The target is a bacterial protein containing the allosteric (dimerisation) domain of 2-isopropylmalate synthase LeuA.

Target sequence: MRAGEDYPAADDLHLVDYKVRVVNTQAETAAKVRVVIDWHDASSGAYFGSVGVSENIIDASWLALVDAVEYKLLKETENK

Starting nanobody, numbered sequentially along the chain: QVQLQESGGGLVQAGDSLRLSCTTSGSTSDIKSMGWFRQAPGEEREFGASINSGGNTDYADSVKGRFTISRDNAKNTVYLQMNSLKAEDTAVYYCAASDFFDSTSEDAYDYWGQGTQVTVSS

All structures here, and all verdicts on whether binding rises, falls or holds, are computed rather than measured.

Q: The first step is Ser105Asn, in the nanobody's third binding loop, CDR3. The starting design cannot be placed reliably on the target, so the serine has no known partners. What does a small amide do in place of a hydroxyl?

A: Computed binding stays about the same, and the starting sequence remains the working design. The mutant's placement is uncertain too, which leaves no contacts to interpret.

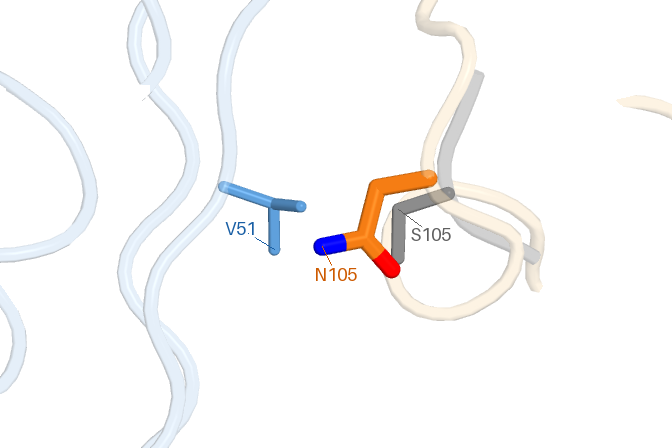
Ser105Asn near target Val51, with the old side chain in gray, the new one in orange and target residues in blue. Throughout, dashed lines are the polar contacts of just the one model drawn; some don't hold up in repeat predictions, and the text doesn't count them.

Q: Tyr109Phe removes the hydroxyl from an aromatic ring in CDR3, again with no trustworthy contacts to go on. Does one oxygen matter?

A: The mutation is predicted to be harmful, so Tyr109 stays. Without a dependable model of either complex, the cause is unclear.

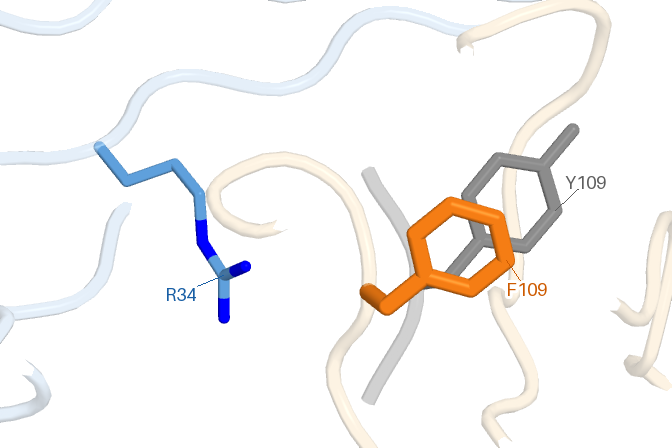
Tyr109Phe, shown with target Arg34.

Q: Asp102Glu keeps a negative charge in CDR3 and moves it one carbon farther out. What the aspartate touches is uncertain. How does the longer acid fare?

A: Computed binding goes down, and the aspartate is retained. This variant also lacks a settled position on the target, so contacts cannot explain the loss.

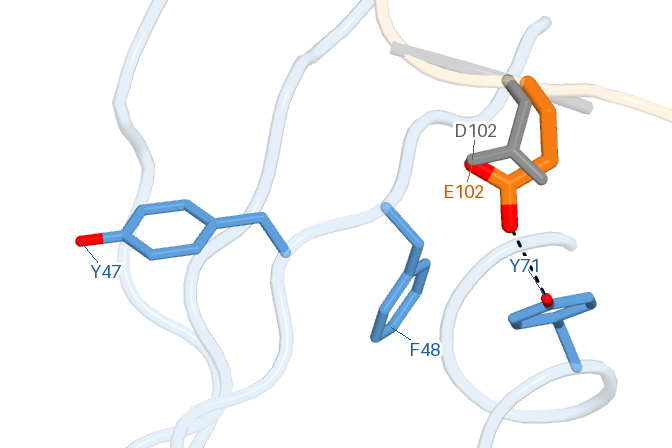
Asp102Glu, shown with target Tyr47, Phe48 and Tyr71.

Q: Gly54Lys puts a long, positively charged side chain into CDR2, where the glycine has no established partner. What follows?

A: Computed binding goes up, and Lys54 enters the working design. The nanobody now has a credible placement, with Lys54 resting against target Tyr47. The hydrocarbon stretch of a lysine can cover an aromatic ring, which may be the benefit here. Replacing a flexible glycine might also steady the loop.

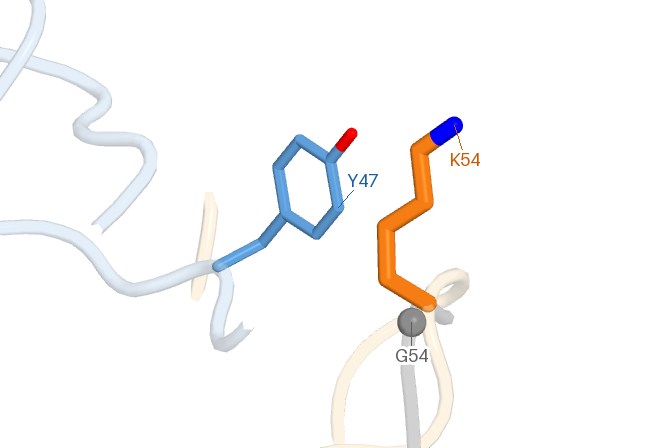
Gly54Lys beside target Tyr47.

Q: In this complex, the backbone of binder Asp102 forms a hydrogen bond with the backbone of Gly49, in a target strand. What happens when Asp102Ser shortens the side chain and removes its charge?

A: The change is predicted to be tolerated, with no clear gain, and the working design keeps Asp102. Serine makes the same bond to target Gly49. Because that bond joins main-chain atoms, it probably has no need of the charge, although the earlier glutamate result warns that the side chain can still matter.

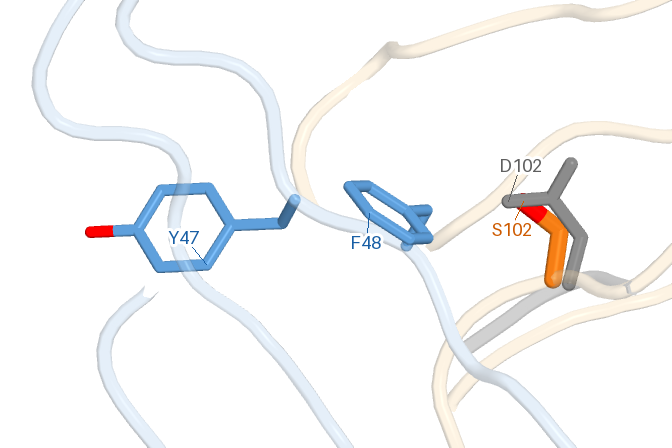
Asp102Ser, shown with target Tyr47 and Phe48.

Q: This step pairs Asp58Gly with Tyr109Phe. In CDR2, Asp58 lies against Tyr71 of a target helix, hydrogen-bonds to it and forms a salt bridge with target Lys75. Binder Tyr109 only grazes target Arg34. How does the pair do?

A: Together they are predicted to be damaging, and neither is kept. Gly58 has no lasting contact, while Phe109 still grazes Arg34. A salt bridge appears between binder Lys32 and target Asp17, but evidently does not compensate. Losing the hold on the helix is a plausible cause, though Tyr109Phe was unfavorable in the starting design and may share the blame.

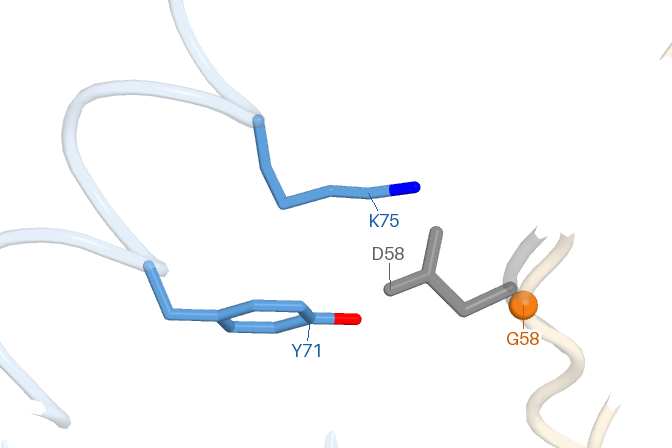
Asp58Gly beside target Tyr71 and Lys75.

Q: Binder Lys54 leans on target Tyr47, and Phe100 in CDR3 covers a strand surface that includes target Asp17, Lys19, Val36 and Asp38. What comes of Lys54Leu together with Phe100Asp?

A: Computed binding goes down sharply, and both are discarded. The nanobody no longer has a reliable placement. One possibility is that Asp100 is repelled by target Asp17 and Asp38, but its effect cannot be separated from that of the leucine.

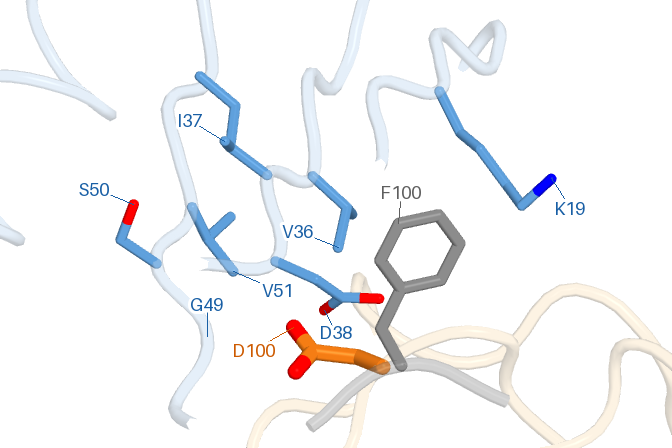
Phe100Asp among target residues including Lys19, Val36 and Asp38.

Q: Asp99 in CDR3 makes only glancing contact with target Lys19 and Arg21. What does Asp99Ile, which substitutes a branched hydrocarbon, do there?

A: It is predicted to be harmful, so Asp99 remains. The isoleucine just brushes target Arg21. Both target neighbors are positively charged, so the aspartate may supply an attraction that acts without close packing and that isoleucine cannot offer.

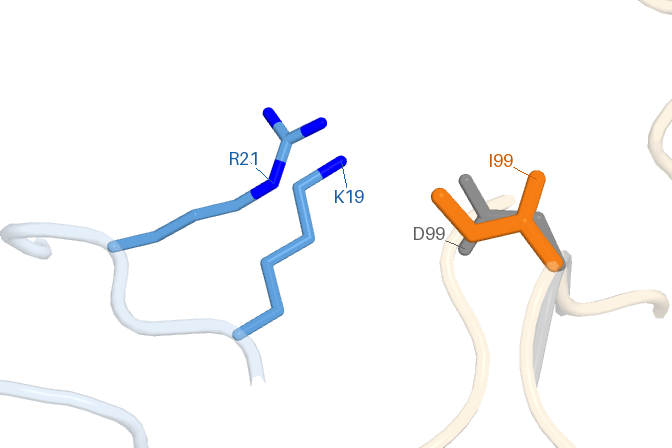
Asp99Ile near target Lys19 and Arg21.

Q: Suppose Asp99Ile comes with Asp58Ser. Binder Asp99 sits at the edge of target Lys19 and Arg21, while Asp58 bonds to target Tyr71 and Lys75. Where does this combination land?

A: Computed binding goes down, leaving the working design unchanged. Ser58 only skims Tyr71, without the hydrogen bond or the salt bridge, and Ile99 lightly meets Lys19 and Arg21. Serine is probably a poor stand-in for the acid, but Asp99Ile is already unfavorable alone, so the cost at position 58 is uncertain.

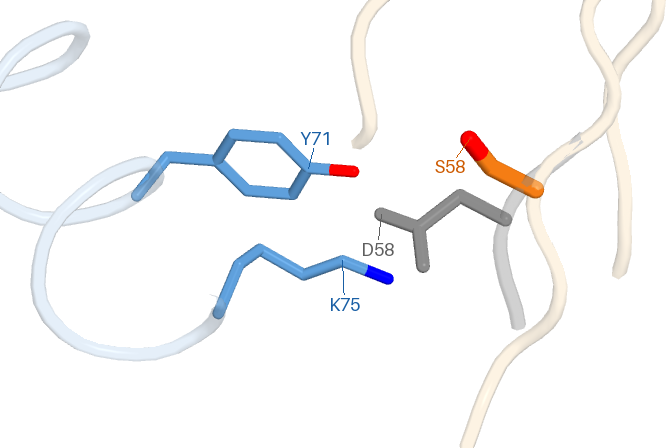
Asp58Ser beside target Tyr71 and Lys75.

Q: With Lys54 in the working design, binder Ser105 makes faint contact with target Val51. What does Ser105Asn do in this setting?

A: Here it is predicted to be advantageous, and Asn105 is carried forward. The larger side chain settles against Val51, and the fuller contact likely explains the gain. The same mutation made no clear difference in the starting design, which suggests that it pays only once the loop has a defined place on the target.

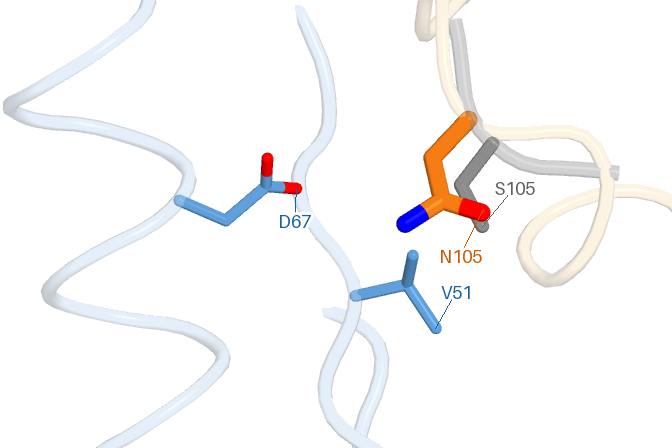
Ser105Asn, shown with target Val51 and Asp67.

Q: Asp102Tyr and Ser103His put rings at adjacent CDR3 positions. Asp102 has its backbone bond to target Gly49, and Ser103 just reaches target Gly49 and Asp67. How does the interface respond?

A: The pair is predicted to be severely damaging and is dropped. The complex can no longer be modelled with confidence. This stretch of loop runs close to the target strand and may lack room for the added bulk, though either mutation could be responsible.

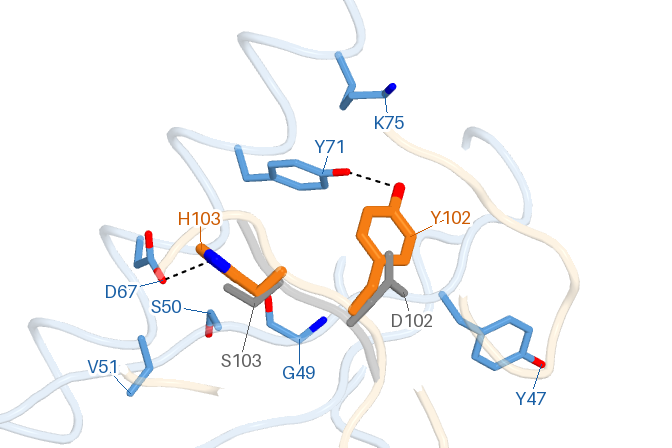
Asp102Tyr and Ser103His among target residues including Gly49, Asp67 and Tyr71.

Q: Phe100Asn trades a ring for a small amide, while Ala108Leu enlarges another CDR3 side chain. Phe100 spreads over target Asp17 through Lys19 and Val36 through Asp38, and Ala108 rests on target Val51. What is the net effect?

A: Computed binding goes up, and both join the working design. Asn100 stays against target Val36 and Asp38 and adds a hydrogen bond to Asp38. Leu108 extends across target Val36, Gly49, Ser50 and Val51, and binder Asp99 gains a backbone hydrogen bond to target Lys19. A polar partner for the acid and more hydrophobic cover for the valines both make chemical sense, but neither mutation can take the credit alone.

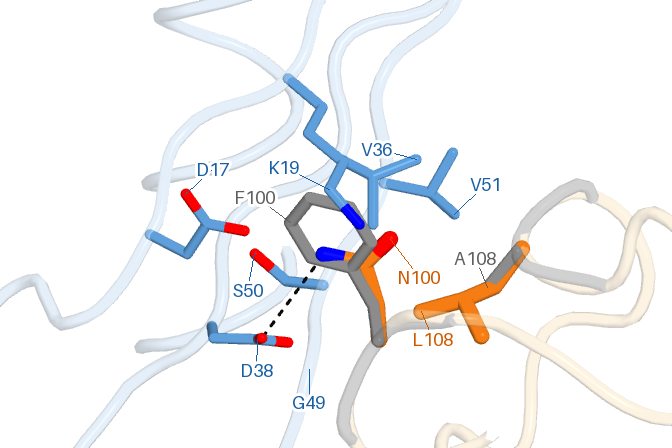
Phe100Asn and Ala108Leu with target residues including Val36, Asp38 and Val51.

Q: Binder Asn100 now touches target Val36 and hydrogen-bonds to target Asp38. What if Asn100Tyr brings back a ring, this time with a hydroxyl?

A: Tyrosine is predicted to be harmful, and Asn100 stays. The ring lies over target Lys19, Val36 and Asp38, but the hydrogen bond to Asp38 is gone, as is the backbone bond from binder Asp99 to Lys19. Those polar contacts seem to be worth more than the added packing, which includes a new contact between binder Asp107 and target Val53.

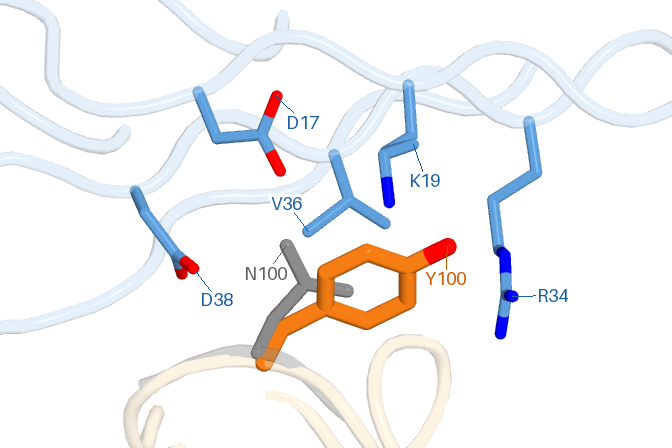
Asn100Tyr with target residues including Lys19, Val36 and Asp38.

Q: Asn100His places a smaller, nitrogen-containing ring at the same spot, where the asparagine meets target Val36 and bonds to Asp38. How does it compare?

A: Computed binding is essentially unchanged, so the working design keeps asparagine. His100 contacts target Lys19, Val36 and Asp38 and preserves the hydrogen bond to Asp38, although binder Asp99 loses its backbone bond. Since tyrosine and histidine both give up that backbone bond, the link to Asp38 is the likelier reason they differ.

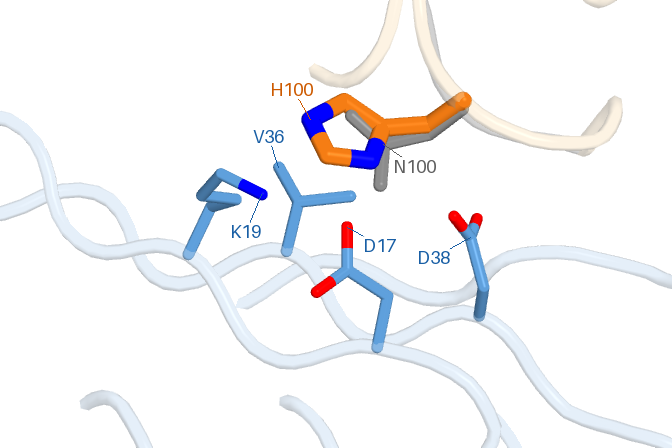
Asn100His near target Asp17, Lys19, Val36 and Asp38.

Q: Asp110 in CDR3 forms salt bridges with target Arg21 and Arg34, while Asn100 engages target Val36 and Asp38. What happens when Asn100Tyr is combined with Asp110Asn, which keeps the aspartate's shape without its charge?

A: Computed binding goes down steeply, and neither mutation is adopted. Asn110 has no stable partner, Tyr100 meets only target Lys19 and Val36, and binder Asp107 and Leu108 both lose their packing against target Val51. Asn100Tyr alone cost less, so the extra loss points to Asp110, whose charge probably anchors this end of the loop.

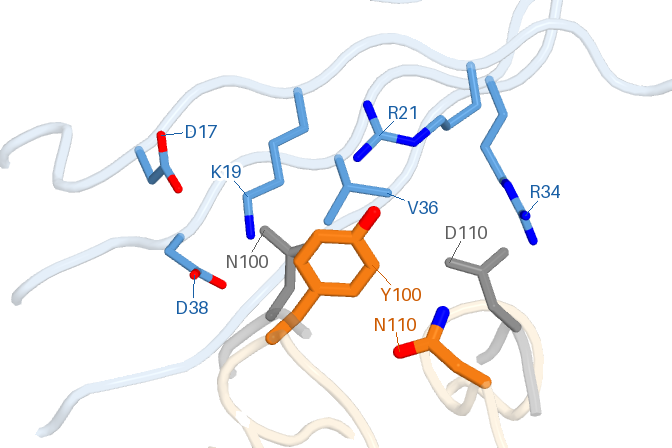
Asn100Tyr and Asp110Asn with target residues including Arg21, Arg34 and Asp38.

Q: In CDR2, Asn56 sits against target Ala46 and hydrogen-bonds to the backbone of target Tyr47. In CDR3, Thr104 hardly reaches target Tyr71. What do Asn56Phe and Thr104Arg do together?

A: They are predicted to be helpful, and both are kept. Phe56 gives up the hydrogen bond but lies along target Gly45, Ala46 and Tyr47. Arg104 stretches over Tyr71 and Leu74 of the target helix and forms a salt bridge with its Glu78, despite coming near the positive Lys75. Broader packing and the new charge pair probably outweigh the costs, though each mutation's share is unknown.

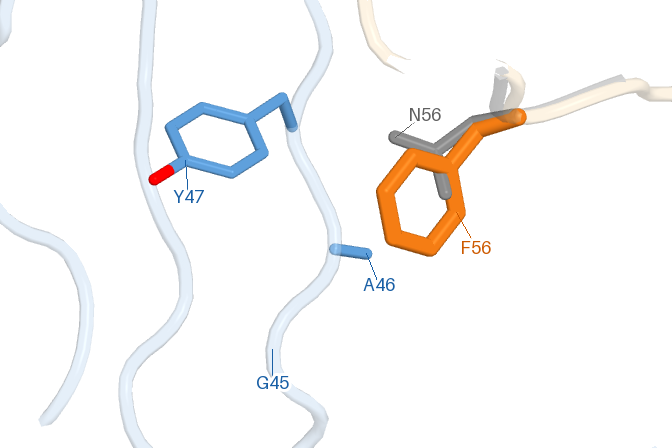
Asn56Phe beside target Gly45, Ala46 and Tyr47.

Q: Binder Lys54 still rests against target Tyr47. What does Lys54Tyr change by setting a ring there?

A: The swap is predicted to be harmless but brings no clear benefit, so Lys54 stays. Tyr54 lies against the same target ring, suggesting that this position depends more on contact with Tyr47 than on a positive charge.

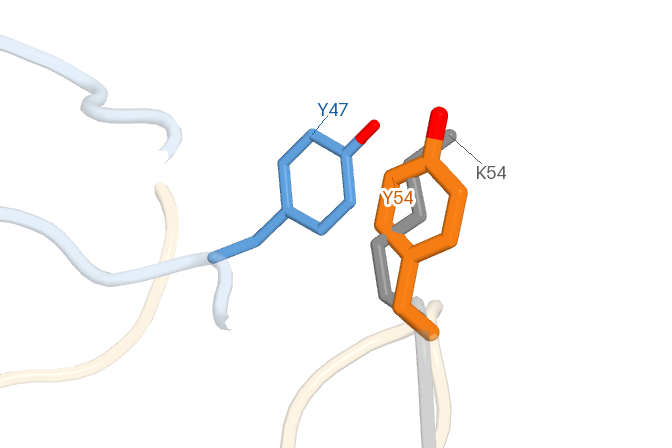
Lys54Tyr beside target Tyr47.

The best design overall carries Gly54Lys, Asn56Phe, Phe100Asn, Thr104Arg, Ser105Asn and Ala108Leu. Its computed binding is far above that of the starting nanobody, and its interface is modelled with confidence.

Final sequence: QVQLQESGGGLVQAGDSLRLSCTTSGSTSDIKSMGWFRQAPGEEREFGASINSKGFTDYADSVKGRFTISRDNAKNTVYLQMNSLKAEDTAVYYCAASDNFDSRNEDLYDYWGQGTQVTVSS

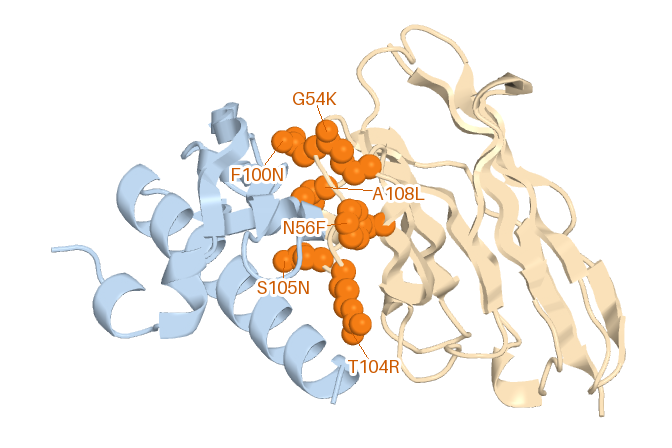
The whole final complex, with the target in pale blue, the nanobody in pale orange and the side chains that differ from the start as orange spheres.

The predictions favor a binder that lays CDR3 across the target's strands and matches the charges there. That means acids at binder positions 110 and 99, the first paired with target Arg21 and Arg34, the second near target Lys19 and Arg21. At position 100, asparagine or histidine, each able to hydrogen-bond to target Asp38, is preferred to tyrosine. Binder Asn105 and Leu108 cover target Val51, and the backbone at position 102 bonds to target Gly49 with either aspartate or serine. Binder Phe101, never varied, sits against target Asp38, Tyr47 and Phe48.

Around this core, the models favor lysine or tyrosine at binder position 54, against target Tyr47. The best design also has an aromatic ring at 56 along the same strand, an acid at 58 facing target Tyr71 and Lys75, and an arginine at 104 reaching target Glu78, though these positions were changed only alongside others. The predictions argue against removing the acids at 99 and 110, lengthening Asp102 or taking the hydroxyl from Tyr109. More tentatively, since the evidence comes from paired mutations, they also argue against losing Asp58, placing an acid at 100 or crowding positions 102 and 103 with rings.